# Side-chain recognition between a minibinder and YunG

The target was the bacterial protein YunG: MEKKTIEKGLLEAWSIKSSSKWTAENPARGQCGVTALVIHDHLGGEIAKTTIEGSWHFYNIIDGARQDFTVSQFGSLPDYEDRPSTRDEAIADTNEEQYKSLKEAFQRVFRT

The starting design was an 85-residue minibinder: MSPEERRRLAEEAYRAALEIYREFLEKGLSEEELAEAAREFYREYGFDEEDAEEIIEAYPGNPIKIAVLFLQVAYSDVLDMFNSQ

Structure prediction before any mutation:
Amino acid sequence: MEKKTIEKGLLEAWSIKSSSKWTAENPARGQCGVTALVIHDHLGGEIAKTTIEGSWHFYNIIDGARQDFTVSQFGSLPDYEDRPSTRDEAIADTNEEQYKSLKEAFQRVFRT
Amino acid sequence: MSPEERRRLAEEAYRAALEIYREFLEKGLSEEELAEAAREFYREYGFDEEDAEEIIEAYPGNPIKIAVLFLQVAYSDVLDMFNSQ
Repeated sequence: MEKKTIEKGLLEAWSIKSSSKWTAENPARGQCGVTALVIHDHLGGEIAKTTIEGSWHFYNIIDGARQDFTVSQFGSLPDYEDRPSTRDEAIADTNEEQYKSLKEAFQRVFRT
Repeated sequence: MSPEERRRLAEEAYRAALEIYREFLEKGLSEEELAEAAREFYREYGFDEEDAEEIIEAYPGNPIKIAVLFLQVAYSDVLDMFNSQ
């Protein structure tokens, strides 16, 4: 699955239902946990985390490469610590309703 | 290129992409103005210019979605530059 295809699919799938911070102008805002989970569902790999302004930011390591599909929510390039994380930690940053919402919306975009 | 030079270039590109996005939000750039800015960004930083064309064509008549997709794909290209060998 090509990265640009994933980026477009996420843009189409993100909504207020997957993050209470969603806006049309910053649709990735607050989506890092749910996005890390959904990407992990589809591509496997590892979940990673870094500290941003005193909070955890979650993203993915896929085939040994850092992939941060919600980086656009930030106003500067993060300092990535690439600390190991888990699905349990990512879901604790969000909730099952938000995760299920994004998962279903993303699957509809990539029904193949 | 050294890791430090790669990081510095990546931070510059990141800021440049964000400035295009802020200009769109603040001045209400037309779809055509946004398209030209995206092309200039991709050309200036030596990224694949076909990515700029794909972004521009993705959401005809929806410049907000084009601008957000630009930011997403540009940041992905910047992260690849930062992570490259």

The site on YunG combined a helix bearing Lys3, Lys4, Glu7, Lys8, Leu11 and Glu12 with nearby Trp14, a loop from Ala24 to Pro27, and a stretch from Arg66 to Tyr80. Binder helix 4 reached all these regions. Binder helix 1 lay mainly against the target's loops, while helix 3 and the loop after it met the target's lysine-rich helix.

All structures and binding effects described here were computed, not measured. Each variant was ranked against the working design, the best sequence up to that point.

## L69Q/Q72A

The L69Q/Q72A variant was predicted to diminish binding and was set aside. In binder helix 4, Gln69 still lay against target Lys8 and Leu11, but offered a polar amide where leucine had offered hydrocarbon. Ala72 lost the glutamine's contact with target Trp14 and only grazed Glu7. Either substitution could have left nonpolar surface less well covered.

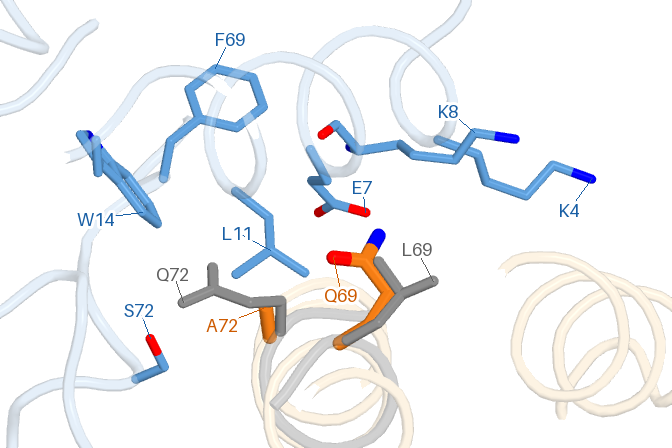
L69Q/Q72A is shown near target Glu7, Lys8, Leu11 and Trp14, with old side chains in gray, new ones in orange and target residues in blue. The close-ups each come from a single predicted structure, whose polar contacts are dashed; the text counts only contacts that most of the models share.

## A10G/Y14R

With A10G/Y14R, predicted binding was essentially unchanged, and the starting design stayed. In binder helix 1, Tyr14 had hydrogen-bonded to the backbone of target Val71, Phe74 and Ser76, whereas Arg14 bonded only to that of Gly75. Gly10 gave up a marginal contact with target Leu77. Binder Leu79 and Phe82 now rested on that leucine, which may have compensated.

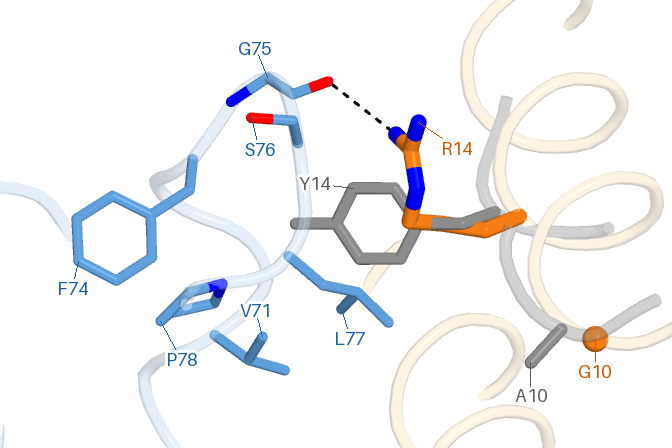
A10G/Y14R is shown beside target Val71 and the loop from Phe74 to Pro78.

## D51V/L79P

Computed binding went down sharply with D51V/L79P, which was dropped. Binder Asp51 in helix 3 had formed a salt bridge with target Lys4, and Leu79 had nestled against target Asp68, Val71 and Tyr80. The variant could not be placed reliably on YunG. Proline lacks a backbone amide hydrogen and plausibly disrupted helix 4, although its effect was not isolated.

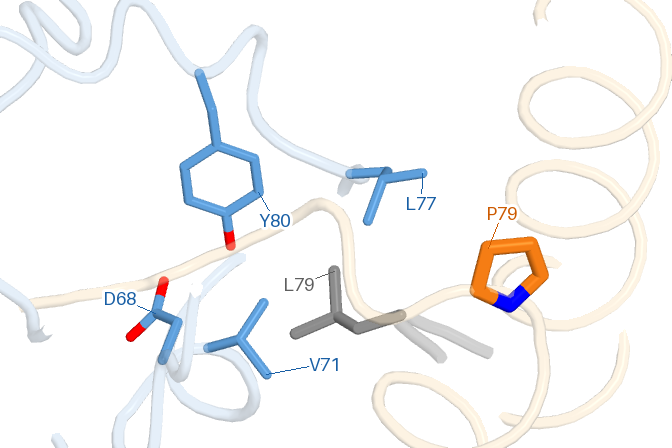
L79P is laid onto the earlier design's pose, near target Asp68, Val71, Leu77 and Tyr80.

## L69F/F82E

Predicted affinity was higher for L69F/F82E, which became the working design. Binder Phe69 kept the leucine's contacts with target Lys8 and Leu11 and added Glu7, suggesting that a broad ring suited the hydrocarbon portions of these side chains. Binder position 82 stayed peripheral, while Arg7 gained hydrogen bonds to the backbone of target Leu77 and Pro78. Either substitution, or both, could have supplied the gain.

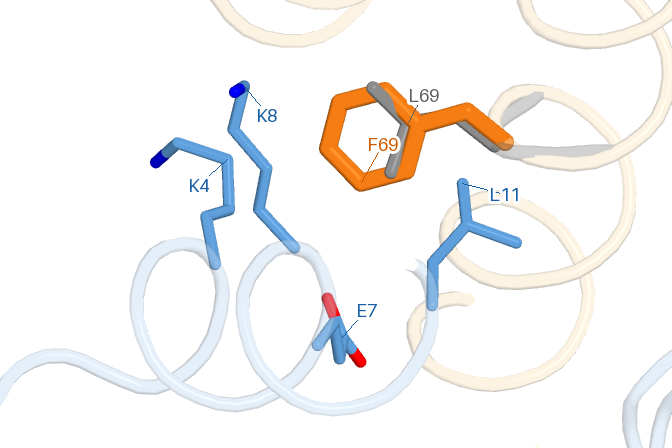
L69F is shown against target Lys4, Glu7, Lys8 and Leu11.

## L25Y/D51A

L25Y/D51A left computed binding about level and was not retained. Tyr25 in binder helix 1 made fuller contact with target Glu25 than leucine had. Ala51 still touched target Lys4 but could not form a salt bridge. That bridge may have been dispensable because binder Glu54 also paired with the lysine, or the tyrosine may have offset its loss.

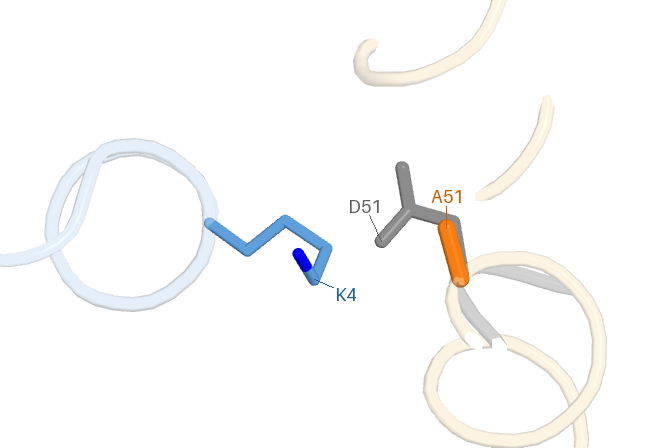
D51A is shown beside target Lys4.

## V68F/S76K

Predicted binding was reduced by V68F/S76K, so both helix 4 substitutions were discarded. Where Val68 had touched target Glu25 and Pro27, phenylalanine met Leu11, Pro27 and Ser72. Lys76 exchanged the serine's hydrogen bonds to target Lys3 and Glu7 for one to Gln67. Target Lys3 also switched partners from binder Asp80 to Asp51, so a disturbed polar network was one possible cause.

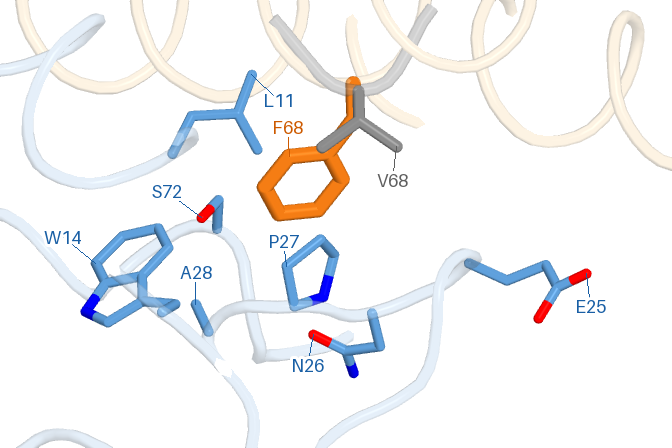
V68F is shown among target Leu11, Glu25, Pro27 and Ser72.

## Y21F/Y75K

Y21F/Y75K made little difference to predicted affinity, and the working design stood. Lacking a hydroxyl, binder Phe21 lost the hydrogen bond to the backbone of target Glu25 but stayed in contact. In helix 4, Lys75 lay against target Val71 and Ser72 as tyrosine had, its methylene chain perhaps standing in for the ring.

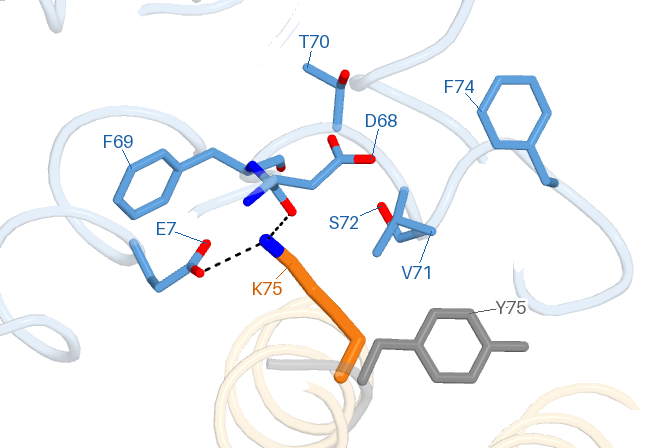
Y75K is shown with target Val71, Ser72 and their neighbors.

## Y59I/Q72Y

The Y59I/Q72Y pair was predicted to diminish binding greatly and was rejected. From its binder loop, Tyr59 had covered target Lys8 and Leu11 and hydrogen-bonded to Glu12; isoleucine scarcely reached Leu11. Binder Tyr72 touched target Glu7 and Phe69, but lost the glutamine's contact with Trp14 and its bond to the Glu7 backbone. Two attachments around the same target helix thus appeared to suffer together.

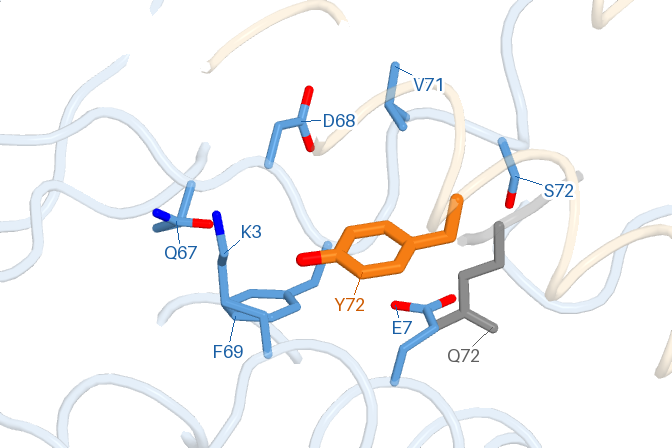
Q72Y is shown near target Glu7, Phe69 and Ser72.

## L18Y/Q72M

Computed binding went up with L18Y/Q72M, and both substitutions joined the working design. Binder Met72 gave up the glutamine's hydrogen bond but kept target Glu7 and Trp14 within reach and added Leu11, consistent with a flexible nonpolar chain suiting this patch. Tyr18 in helix 1 rested on target Gly75 as leucine had, while binder Tyr14 gained contacts with target Gly75 and Pro78. Both helices may therefore have contributed.

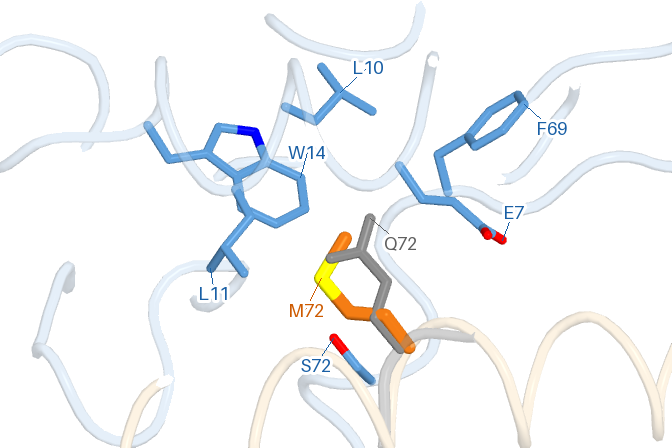
Q72M is shown among target Glu7, Leu11 and Trp14.

## A58K/L71I

For A58K/L71I, predicted affinity was lower, and neither substitution was kept. Lys58 in binder helix 3 reached target Lys8 more fully than alanine had, placing two basic residues together. The β-branched Ile71 in helix 4 lost most of the leucine's contact with target Ser72. Either effect might have outweighed a new salt bridge between binder Glu82 and target Arg66.

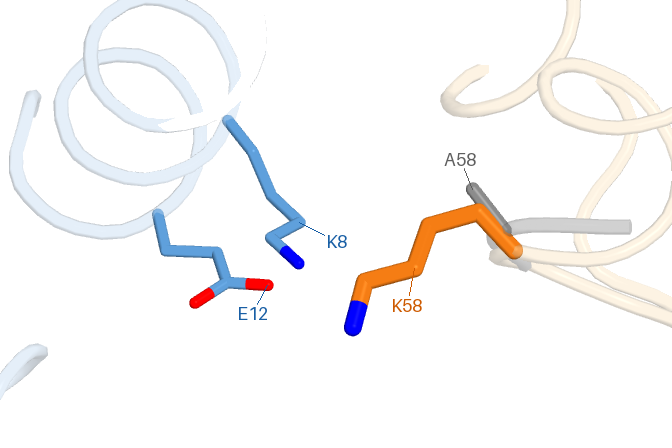
A58K is shown beside target Lys8 and Glu12.

## M72T/Y75E

M72T/Y75E reduced predicted binding and was not carried forward. The short binder Thr72 touched target Glu7 but no longer Leu11 or Trp14, again suggesting that reach mattered here. Glu75 hydrogen-bonded to the backbone of target Val71 and Ser72 instead of Phe74, but replaced an aromatic surface with a charge that could be costly to remove from water.

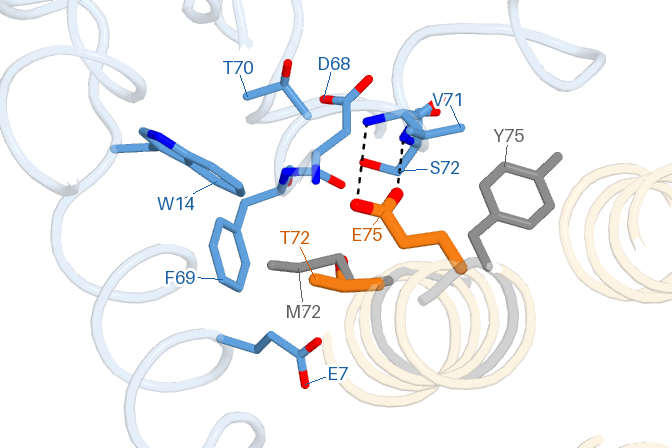
M72T/Y75E is shown with target Glu7, Trp14, Val71 and Ser72.

## Y18F/D51E

Computed binding went down for Y18F/D51E, leaving the working design in place. Binder Phe18 still lay on target Gly75, and Glu51 still paired with target Lys4, so the direct contacts did not explain the result. Changes elsewhere were mixed: binder Tyr14 lost target Pro78, for example, while binder Lys65 gained a salt bridge to target Glu12.

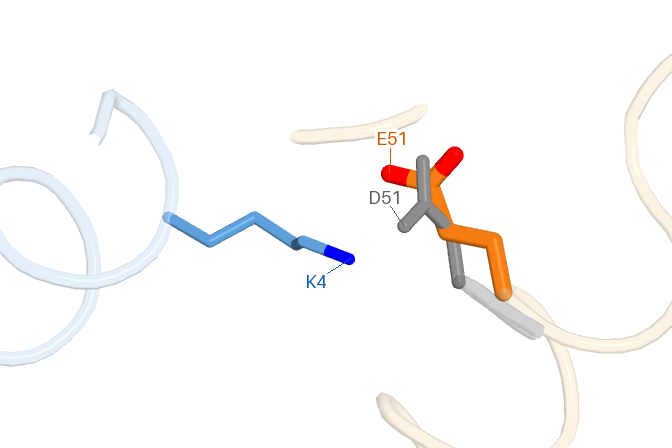
D51E is shown next to target Lys4.

## I64L/N83E

I64L/N83E was predicted to boost binding and became the working design. At one end of binder helix 4, Leu64 settled against target Ala24 and Glu25, which isoleucine had only brushed. At the other, Glu83 replaced the asparagine's hydrogen bond to target Arg66 with a salt bridge and closer packing. Better shape and complementary charge were both plausible contributors.

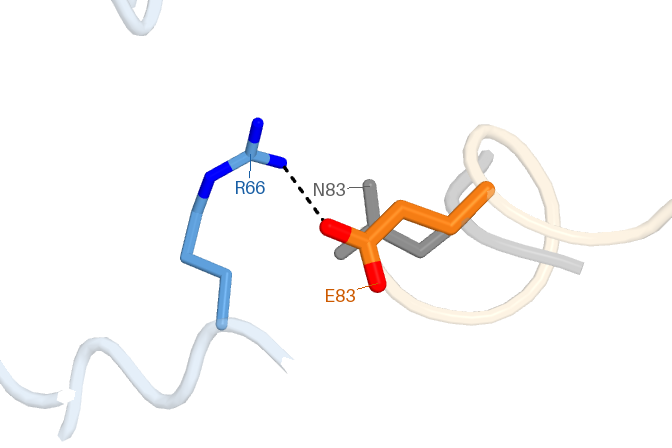
N83E is shown with target Arg66.

## L64G/Y75R

Predicted affinity was lower with L64G/Y75R, which was set aside. Having no side chain, binder Gly64 lost hold of target Ala24 and Glu25. Arg75 left the tyrosine's place on target Val71 and Ser72 and bonded to the backbone of Arg66, bringing like charges close. The binder shifted, and its Tyr18 gained backbone hydrogen bonds while its Arg7 lost those to target Leu77 and Pro78.

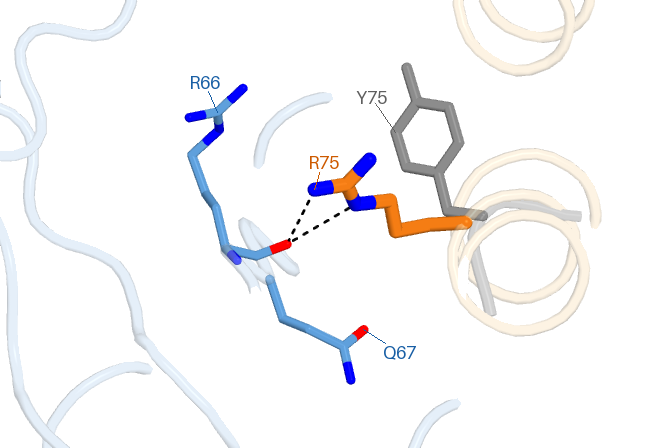
Y75R is shown near target Arg66 and Gln67, with the old binder laid onto the new pose.

## L64M/S76N

With L64M/S76N, predicted binding was reduced, and the pair was dropped. Binder Met64 touched the same target residues as leucine. Asn76 kept the hydrogen bond to target Glu7 but lost the one to Lys3, and binder Glu83 packed less closely against target Arg66. Serine may have fitted this spot better than either asparagine or lysine, though neither was tested alone.

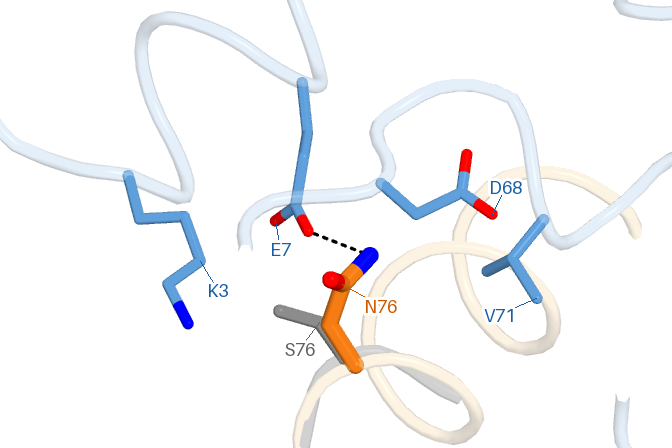
S76N is shown near target Lys3, Glu7, Asp68 and Val71.

## Y59T/L79F

Computed binding went down steeply with Y59T/L79F, and the working design was retained. Binder Thr59, like isoleucine before it, lost the tyrosine's packing on target Lys8 and Leu11 and its hydrogen bond to Glu12. The bulkier Phe79 kept target Tyr80 but traded Val71 for Arg66, against which binder Glu83 no longer packed. The cost could have arisen at either position.

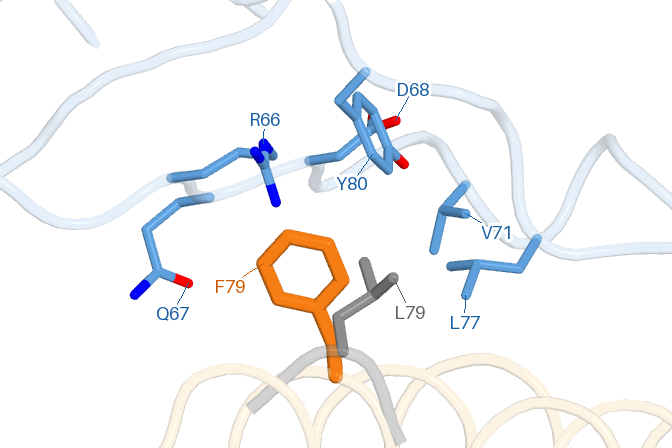
L79F is shown among target Arg66, Val71 and Tyr80.

## The final design and the preferences of YunG

The best design overall carried L18Y/I64L/L69F/Q72M/F82E/N83E. Its predicted binding was greatly improved over the start, and its interface was modelled with confidence.

Its sequence was: MSPEERRRLAEEAYRAAYEIYREFLEKGLSEEELAEAAREFYREYGFDEEDAEEIIEAYPGNPLKIAVFFLMVAYSDVLDMEESQ

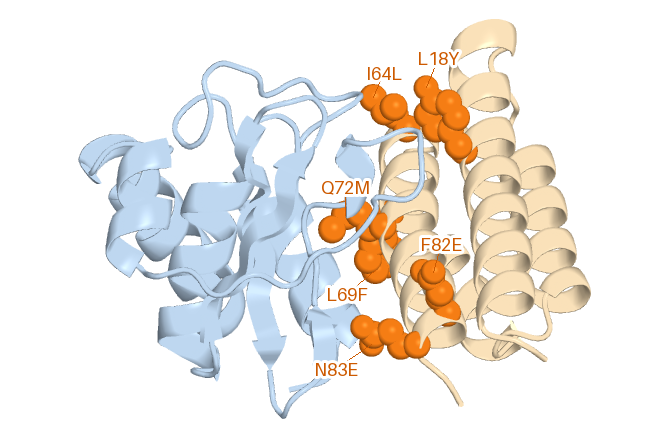
The whole final complex is shown with the target in pale blue, the binder in pale orange and the side chains that differ from the start as orange spheres.

Because substitutions came in pairs, the preferences at single positions remained inferences. The predictions favored broad nonpolar coverage around target Leu11 and Trp14, supplied by an aromatic ring at binder position 69, a flexible methionine at 72, and a tyrosine at 59 that also bonded to target Glu12. Leucines at binder positions 64, 71 and 79 extended the packing along helix 4, and tyrosines at 14 and 18 covered the loop around target Gly75.

Around this core, the predictions favored a small hydrogen-bonding serine at binder position 76 and acidic side chains facing target Lys3, Lys4 and Arg66. Binder positions 14, 21, 51 and 75 each tolerated a replacement in at least one pairing. The predictions argued against shorter β-branched residues at 59, very short or aromatic residues at 72, larger residues at 76, proline within helix 4, and positive charges brought close to target Lys8 or Arg66.